Changing a minibinder against an amino acid ABC transporter ATP-binding protein

The target is an amino acid ABC transporter ATP-binding protein from Halobacteroidaceae: MAALKDNQVDVINKLVKIESEAFGEGGLNQWGLVPMIYHGMVYVIWLDKEPIGLAEYMRDMKDIEKGYLYGLAISKSHQGKGFGSKLLDYSLRDLSKREIKKVELTVDPNNQNAVYIYQQKFGFNKVDYRENEYGVGEDRLIMELKL

The starting binder is: SELDEEFSDETIEEIAEILMDEDDPDLRFLVLSGGGEAEVAFYRVDEDGDMDPVESVDVPGIDLEIAGRLAAVESAAPEMTEEELAEAFRRLRQ

Co-folded model of the target and the binder:
């Protein structure tokens, strides 16, 4: 892969803004997103010449057939229109072609909409629960989908 | 070039033909990209404003920069003839 071009830098900056909008200071900045693009997998959904969302994945180094959905975000002005589900579906289909056999994610157990979408629309199963994963009161529901 | 091999004349013709189908004047596309590949996903907006998928075309050999340029063709496509569309897509190979 060649060095980043000016157009790629602009795209990365727009993706970082989507991350910040969705996750605040907990979202990936350029220092996290660029290595994810090169050494993980970042999927992008585009509408009207603009990137409007992204999904970031790692491969589990201890189980090379397992992917981990690090984050999925759609820009605020494009939410509620099915683009997040479209992006998730595309990314899961592509990972399956790349010999990933299962995908794990964590989600705030109180985020009922996300849990519903993962479970009911995509078939993720609850497999674990971790108390205080990111600090006191930051519990995470662990979900897994076989591809 | 590597893009010429993977974004072939056949793929360009397929995308342009789908977009210029007279029976689908409201057909749009969005682009999904990742891992050096892209998908052009065609859809219509139904009566309730929801996205109804139609079909998709895989475009191998596409990086982030080219994916953005591909998506830019969609935003201009309603004002283009089939010949102008095909030429716009061919310019991505240059």
């Amino acid at each position: 892969m060649a060095a980043l071009k000016d157009n790629q830098v602009d795209v990365i900056n727009k993706l970082v803004k989507i991350e910040s909008e969705a996750f605040g200071e907990g979202g990936l900045n350029q220092w996290g997103l660029v290595p994810m693009i090169y050494h993980g997998m970042v999927y992008v959904i585009w509408l009207d010449k603009e990137p409007i969302g992204l999904a970031e994945y790692m491969r589990d180094m201890k189980d090379i057939e397992k992917g981990y959905l690090y984050g999925l975000a759609i820009s605020k002005s494009h939410q509620g229109k099915g683009f997040g589900s479209k992006l998730l579906d595309y990314s899961l289909r592509d990972l399956s072609k790349r010999e990933i056999k299962k995908v794990e994610l964590t989600v705030d157990p109180n985020n009922q909409n996300a849990v519903y979408i993962y479970q009911q629309k995509f078939g993720f199963n609850k497999v674990d629960y971790r108390e205080n994963e990111y600090g006191v009161g930051e519990d995470r529901l662990i979900m897994e989908l076989k591809l | 070039s590597e893009l010429d091999e993977e974004f072939s004349d056949e793929t360009i013709e397929e995308i342009a033909e789908i977009l210029m189908d007279e029976d689908d004047p409201d057909l749009r596309f969005l682009v999904l990209s990742g891992g050096g590949e892209a998908e052009v996903a065609f859809y219509r907006v139904d009566e309730d404003g929801d996205m109804d998928p139609v079909e998709s075309v895989d475009v191998p050999g596409i990086d982030l920069e080219i994916a953005g340029r591909l998506a830019a063709v969609e935003s201009a496509a309603p004002e283009m003839t089939e010949e102008e569309l095909a030429e716009a897509f061919r310019r991505l190979r240059q």

All structures and shifts in binding described here are computed predictions, and none has been checked by measurement.

How does the starting binder fare with V31I/G35W/S75Y? It becomes a far poorer predicted binder. Originally, its first-strand V31 pairs backbones with target W46, its loop G35 makes a backbone hydrogen bond with target R98, and its helical S75 rests against target D48. The variant cannot be placed reliably, so crowding by the larger side chains is only a guess.

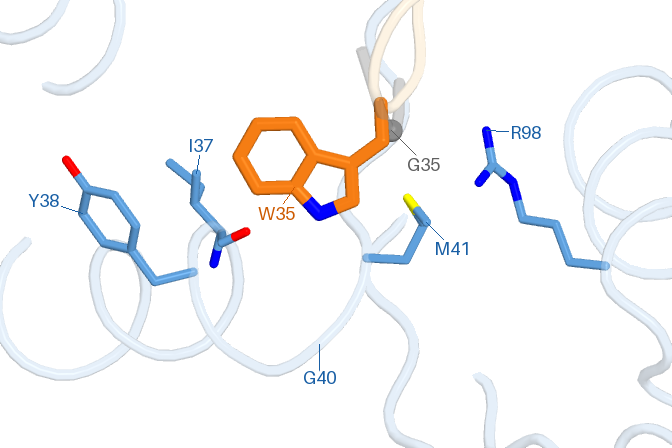
G35W is shown near target I37, M41 and R98, with the old side chain gray, the new one orange and target residues blue. In every panel, a dashed line is a polar contact in that particular model; the description keeps to bonds found in a majority of the models.

What about L30M/S33V/E39Y, on the first two strands of the starting design? This variant is predicted to bind more weakly. Beforehand, binder L30 lies against target I45 and F83, binder S33 hydrogen-bonds to target W46, and binder E39 forms a salt bridge with target R93. Losing serine's hydroxyl or glutamate's charge could matter, but there is no dependable model of the new complex.

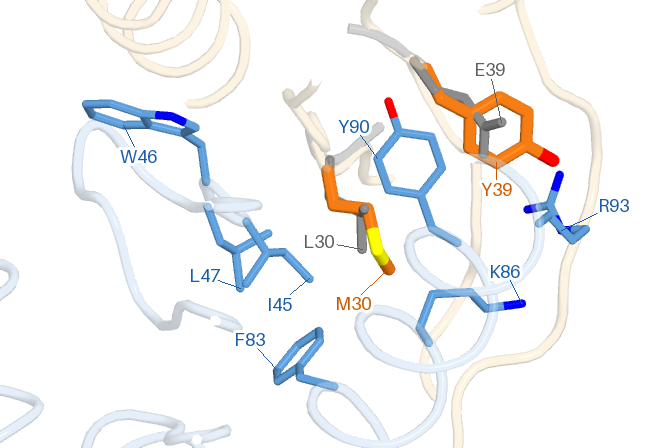
L30M and E39Y appear with target I45, F83, Y90 and R93.

What follows when the starting design takes V31A/A67L/G68A? Predicted binding is much weaker. Binder V31 on the first strand and A67 on the second helix both contact target W46, which binder G68 grazes. Reshaping the space around this large ring may spoil the fit, though the variant's position is uncertain.

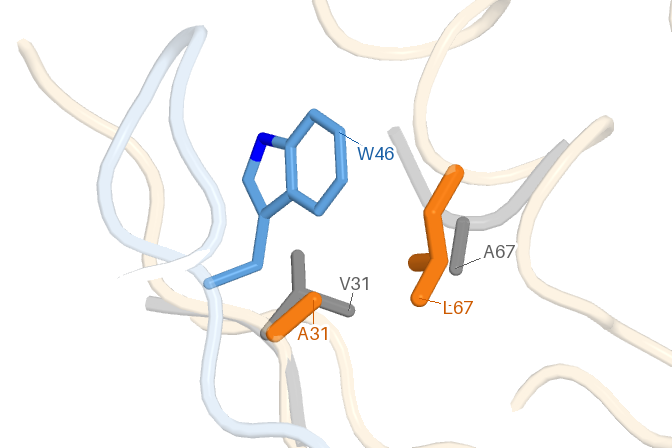
V31A and A67L are drawn beside target W46.

Does E65N alone, in the second helix, make a difference? It gives a poorer predicted binder, so the starting design remains the incumbent. The original glutamate touches target N7 and hydrogen-bonds to it. Asparagine is shorter and uncharged, but without a trustworthy placement, neither property can be singled out.

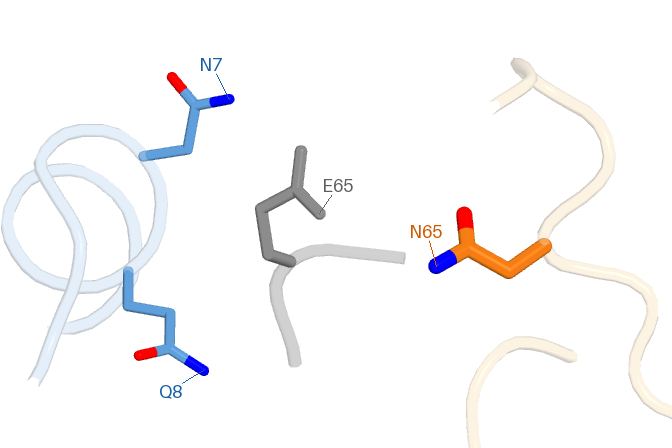
E65N, overlaid on the earlier design's pose, is shown with target N7 and Q8.

What does E37Q do on the second strand? The variant is predicted to bind more tightly and becomes the incumbent. Binder E37 has a salt bridge with target R98 but sits near the similarly negative target D94. Glutamine gives up the bridge and hydrogen-bonds to D94 instead. Turning a repulsion into a hydrogen bond apparently outweighs the lost charge pair.

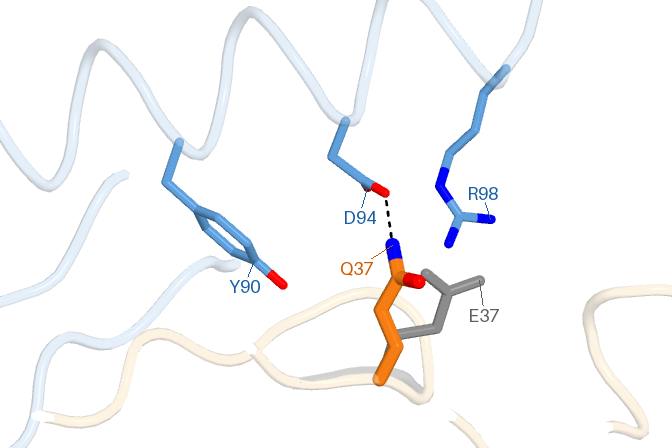
E37Q is shown among target Y90, D94 and R98.

With Q37 carried forward, how does A72E fare in the second helix? It is a poorer predicted binder. Alanine and glutamate both lie against target K49, and no salt bridge appears despite the opposite charges. The contacts do not explain the decline.

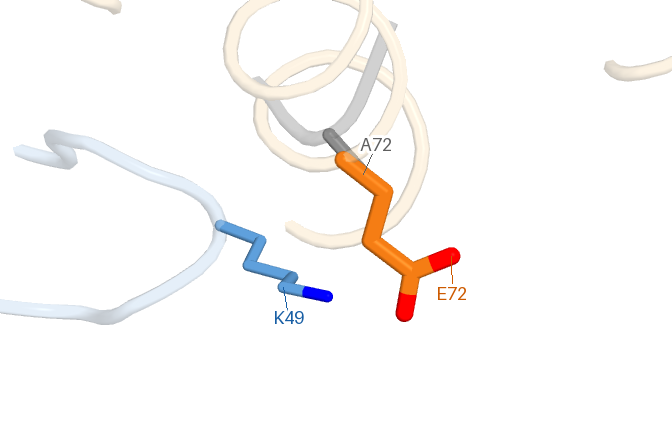
A72E appears next to target K49.

How does the incumbent respond to the strand changes R28K/L32F/E39V? It is predicted to bind more weakly. Two salt bridges disappear, from binder R28 to target D48 and from binder E39 to target R93. Binder F32 keeps leucine's target neighbours, I45, K86, L87 and Y90, while binder L30 loses touch with target I45. The missing bridges are plausible causes, but the round isolates neither.

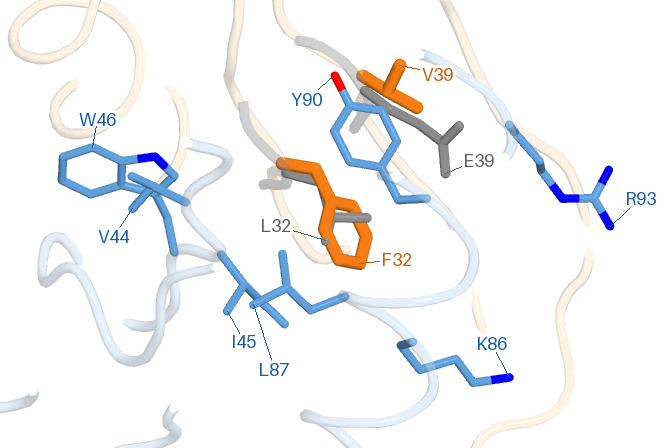
L32F and E39V are drawn with target I45, L87, Y90 and R93.

Does S8T, in a binder loop, matter? The result is a poorer predicted binder than the incumbent. Neither serine nor threonine makes lasting contact with the target, so the interface offers no explanation.

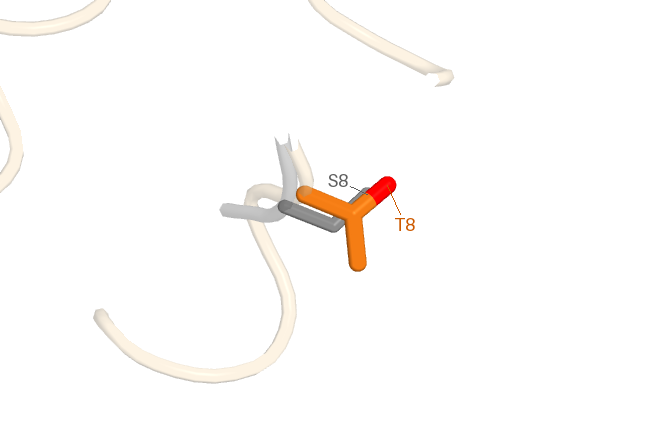
S8T is shown with no target residue near enough to draw.

What comes of F29M/L32F/Y43W, on the first two strands? Predicted binding weakens, and the incumbent stays. Binder M29 only brushes target W46 and L47, and binder position 43 switches from target L47 to K86. Binder F32 keeps leucine's partners, but binder L30 trades target I45 for L47. Both rounds containing L32F lose that I45 contact, suggesting that the ring displaces its neighbour, although L32F is not tested alone.

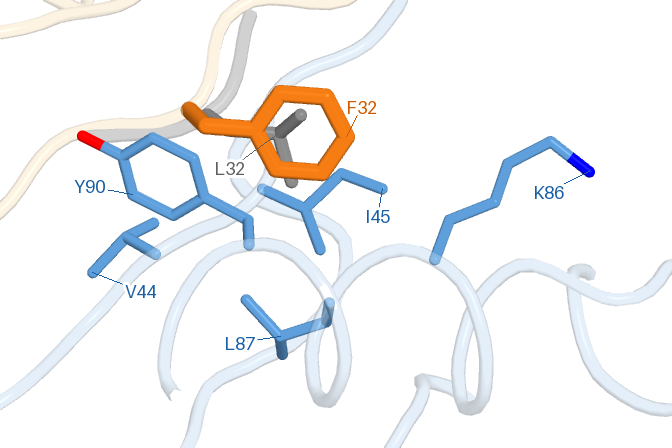
L32F is shown against target I45, K86, L87 and Y90.

How does E65D/E74L/S75A, all in the second helix, compare? It is a far better predicted binder and becomes the incumbent. Binder E65 contacts target N7 and Q8, whereas D65 forms a salt bridge with target K5 and a backbone hydrogen bond with N7. Unlike the similarly sized asparagine tried earlier, aspartate keeps the negative charge. Binder L74 has no lasting target contact, but replaces an acid that sits near target D48. Binder A75 settles against target D48 and K49, which serine only skims. Charge pairing, reduced repulsion and closer fit may all contribute.

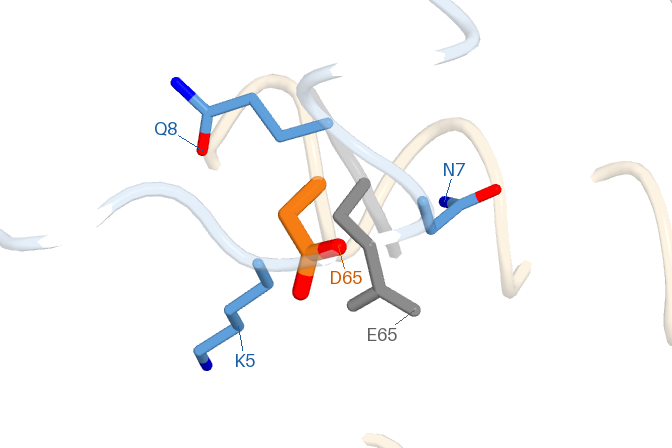
E65D appears with target K5, N7 and Q8.

What happens when L30I/S33Y/M80L is added? The design is predicted to bind more tightly, and all three changes are kept. On the first strand, binder I30 retains leucine's contacts with target I45, F83 and K86. Binder Y33 preserves the backbone pairing with target V44 and lies against target W46, where serine offers a hydrogen bond. Binder loop position 80 has no stable target partner either way, and binder L32 loses contact with target K86. Aromatic contact with the tryptophan is a plausible source of the gain, though it is not isolated.

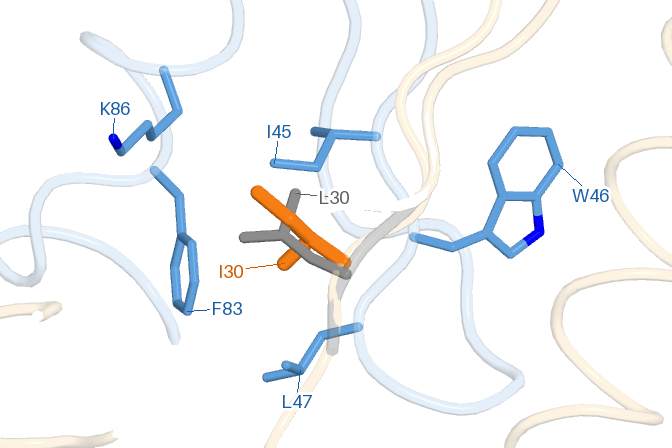
L30I is drawn beside target I45, F83 and K86.

What does S8T/Q37R/A72E do to this incumbent? Predicted binding is about the same, so the changes are dropped. Binder R37 keeps a backbone hydrogen bond with target Y90 but loses glutamine's bond to target D94. Binder E72 grazes target N7 and K49, and binder T8 has no steady partner. Elsewhere, binder E2 gains a salt bridge with target K97, and binder L3 meets target R98. These gains may offset S8T and A72E, each unfavorable alone in an earlier incumbent.

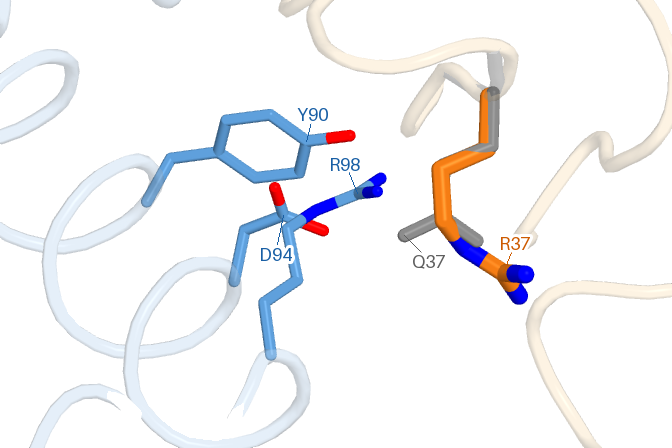
Q37R is shown with target Y90, D94 and R98.

How does I30F/G35R/Y43V fare, across the first two strands and their connecting loop? It is predicted to bind far more weakly. Binder F30 exchanges target F83 for L47, and binder V43 loses tyrosine's light touch on both. Binder R35 keeps the backbone bond with target R98 but brings positive charge beside it. Binder R28 gains a salt bridge with target D48, while binder E39 and M51 lose contact with target Y90 and G82, respectively. Repulsion and disturbed hydrophobic packing could both be responsible.

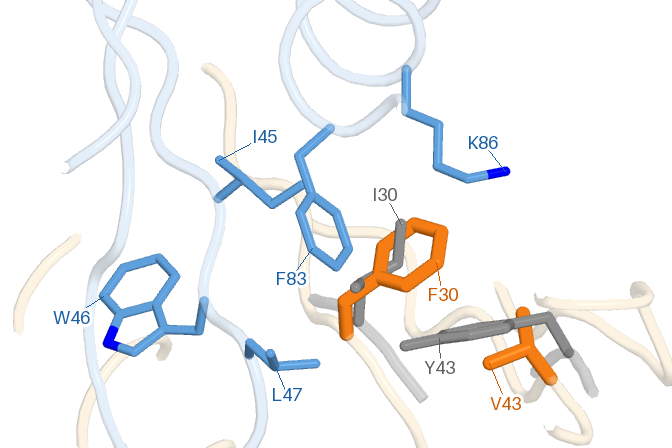
I30F and Y43V appear with target I45, L47, F83 and K86.

What is the effect of A41E on the second strand? Predicted binding is essentially unchanged, and the incumbent stands. Alanine has no regular target contact, while glutamate forms a salt bridge with target K86. The cost of drawing charged groups away from water may cancel their attraction.

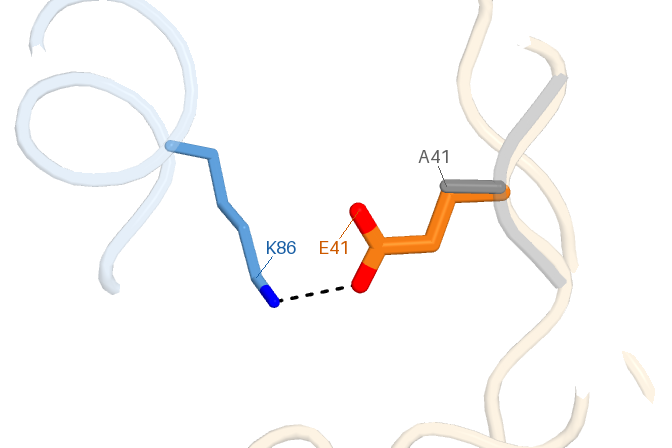
A41E is drawn beside target K86.

And F29Y/V31W/G35Y, in the first strand and the loop after it? This is a far poorer predicted binder. In the incumbent, binder F29 touches target D48, binder V31 pairs with target W46, and binder G35 bonds to target R98. The new rings may not fit, but no reliable arrangement emerges to show this.

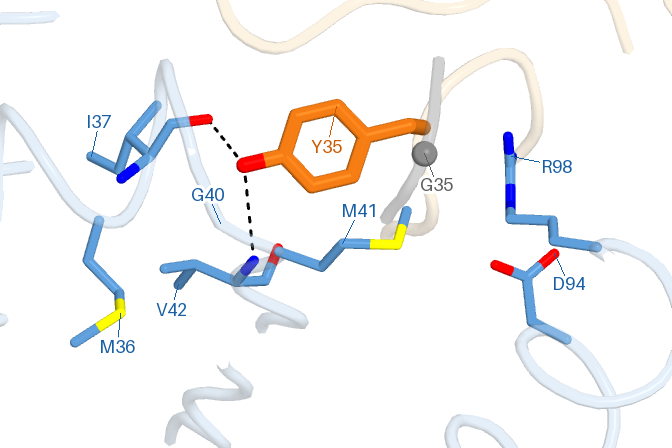
G35Y is shown near target I37, M41, D94 and R98.

The best design overall, a far better predicted binder than the start with a confidently modelled interface, carries L30I/S33Y/E37Q/E65D/E74L/S75A/M80L: SELDEEFSDETIEEIAEILMDEDDPDLRFIVLYGGGQAEVAFYRVDEDGDMDPVESVDVPGIDLDIAGRLAAVLAAAPELTEEELAEAFRRLRQ

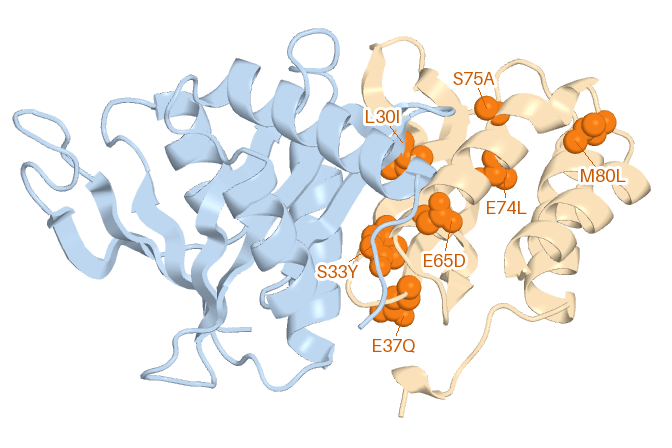
The whole final complex shows the target in pale blue and the binder in pale orange, with side chains that differ from the start as orange spheres.

The predictions favor a binder strand whose positions 31 and 33 pair backbones with target W46 and V44. Binder V31, Y33, L64 and the small A67 and A71 surround that tryptophan. Aliphatic side chains at binder positions 30 and 32, together with M51, cover the hydrophobic patch of target I45, F83, L87 and Y90. Around this core, the favored binder has a neutral amide at 37 for target D94, acids at 39 for target R93 and at 65 near target K5 and N7, and uncharged residues at 74 and 75 near target D48.

The predictions argue against like charges beside target D48, D94 or R98, aromatic rings at binder positions 30 and 32, and replacing binder V31 or G35, though most of this evidence comes from combined changes. An extra salt bridge does not necessarily tighten predicted binding.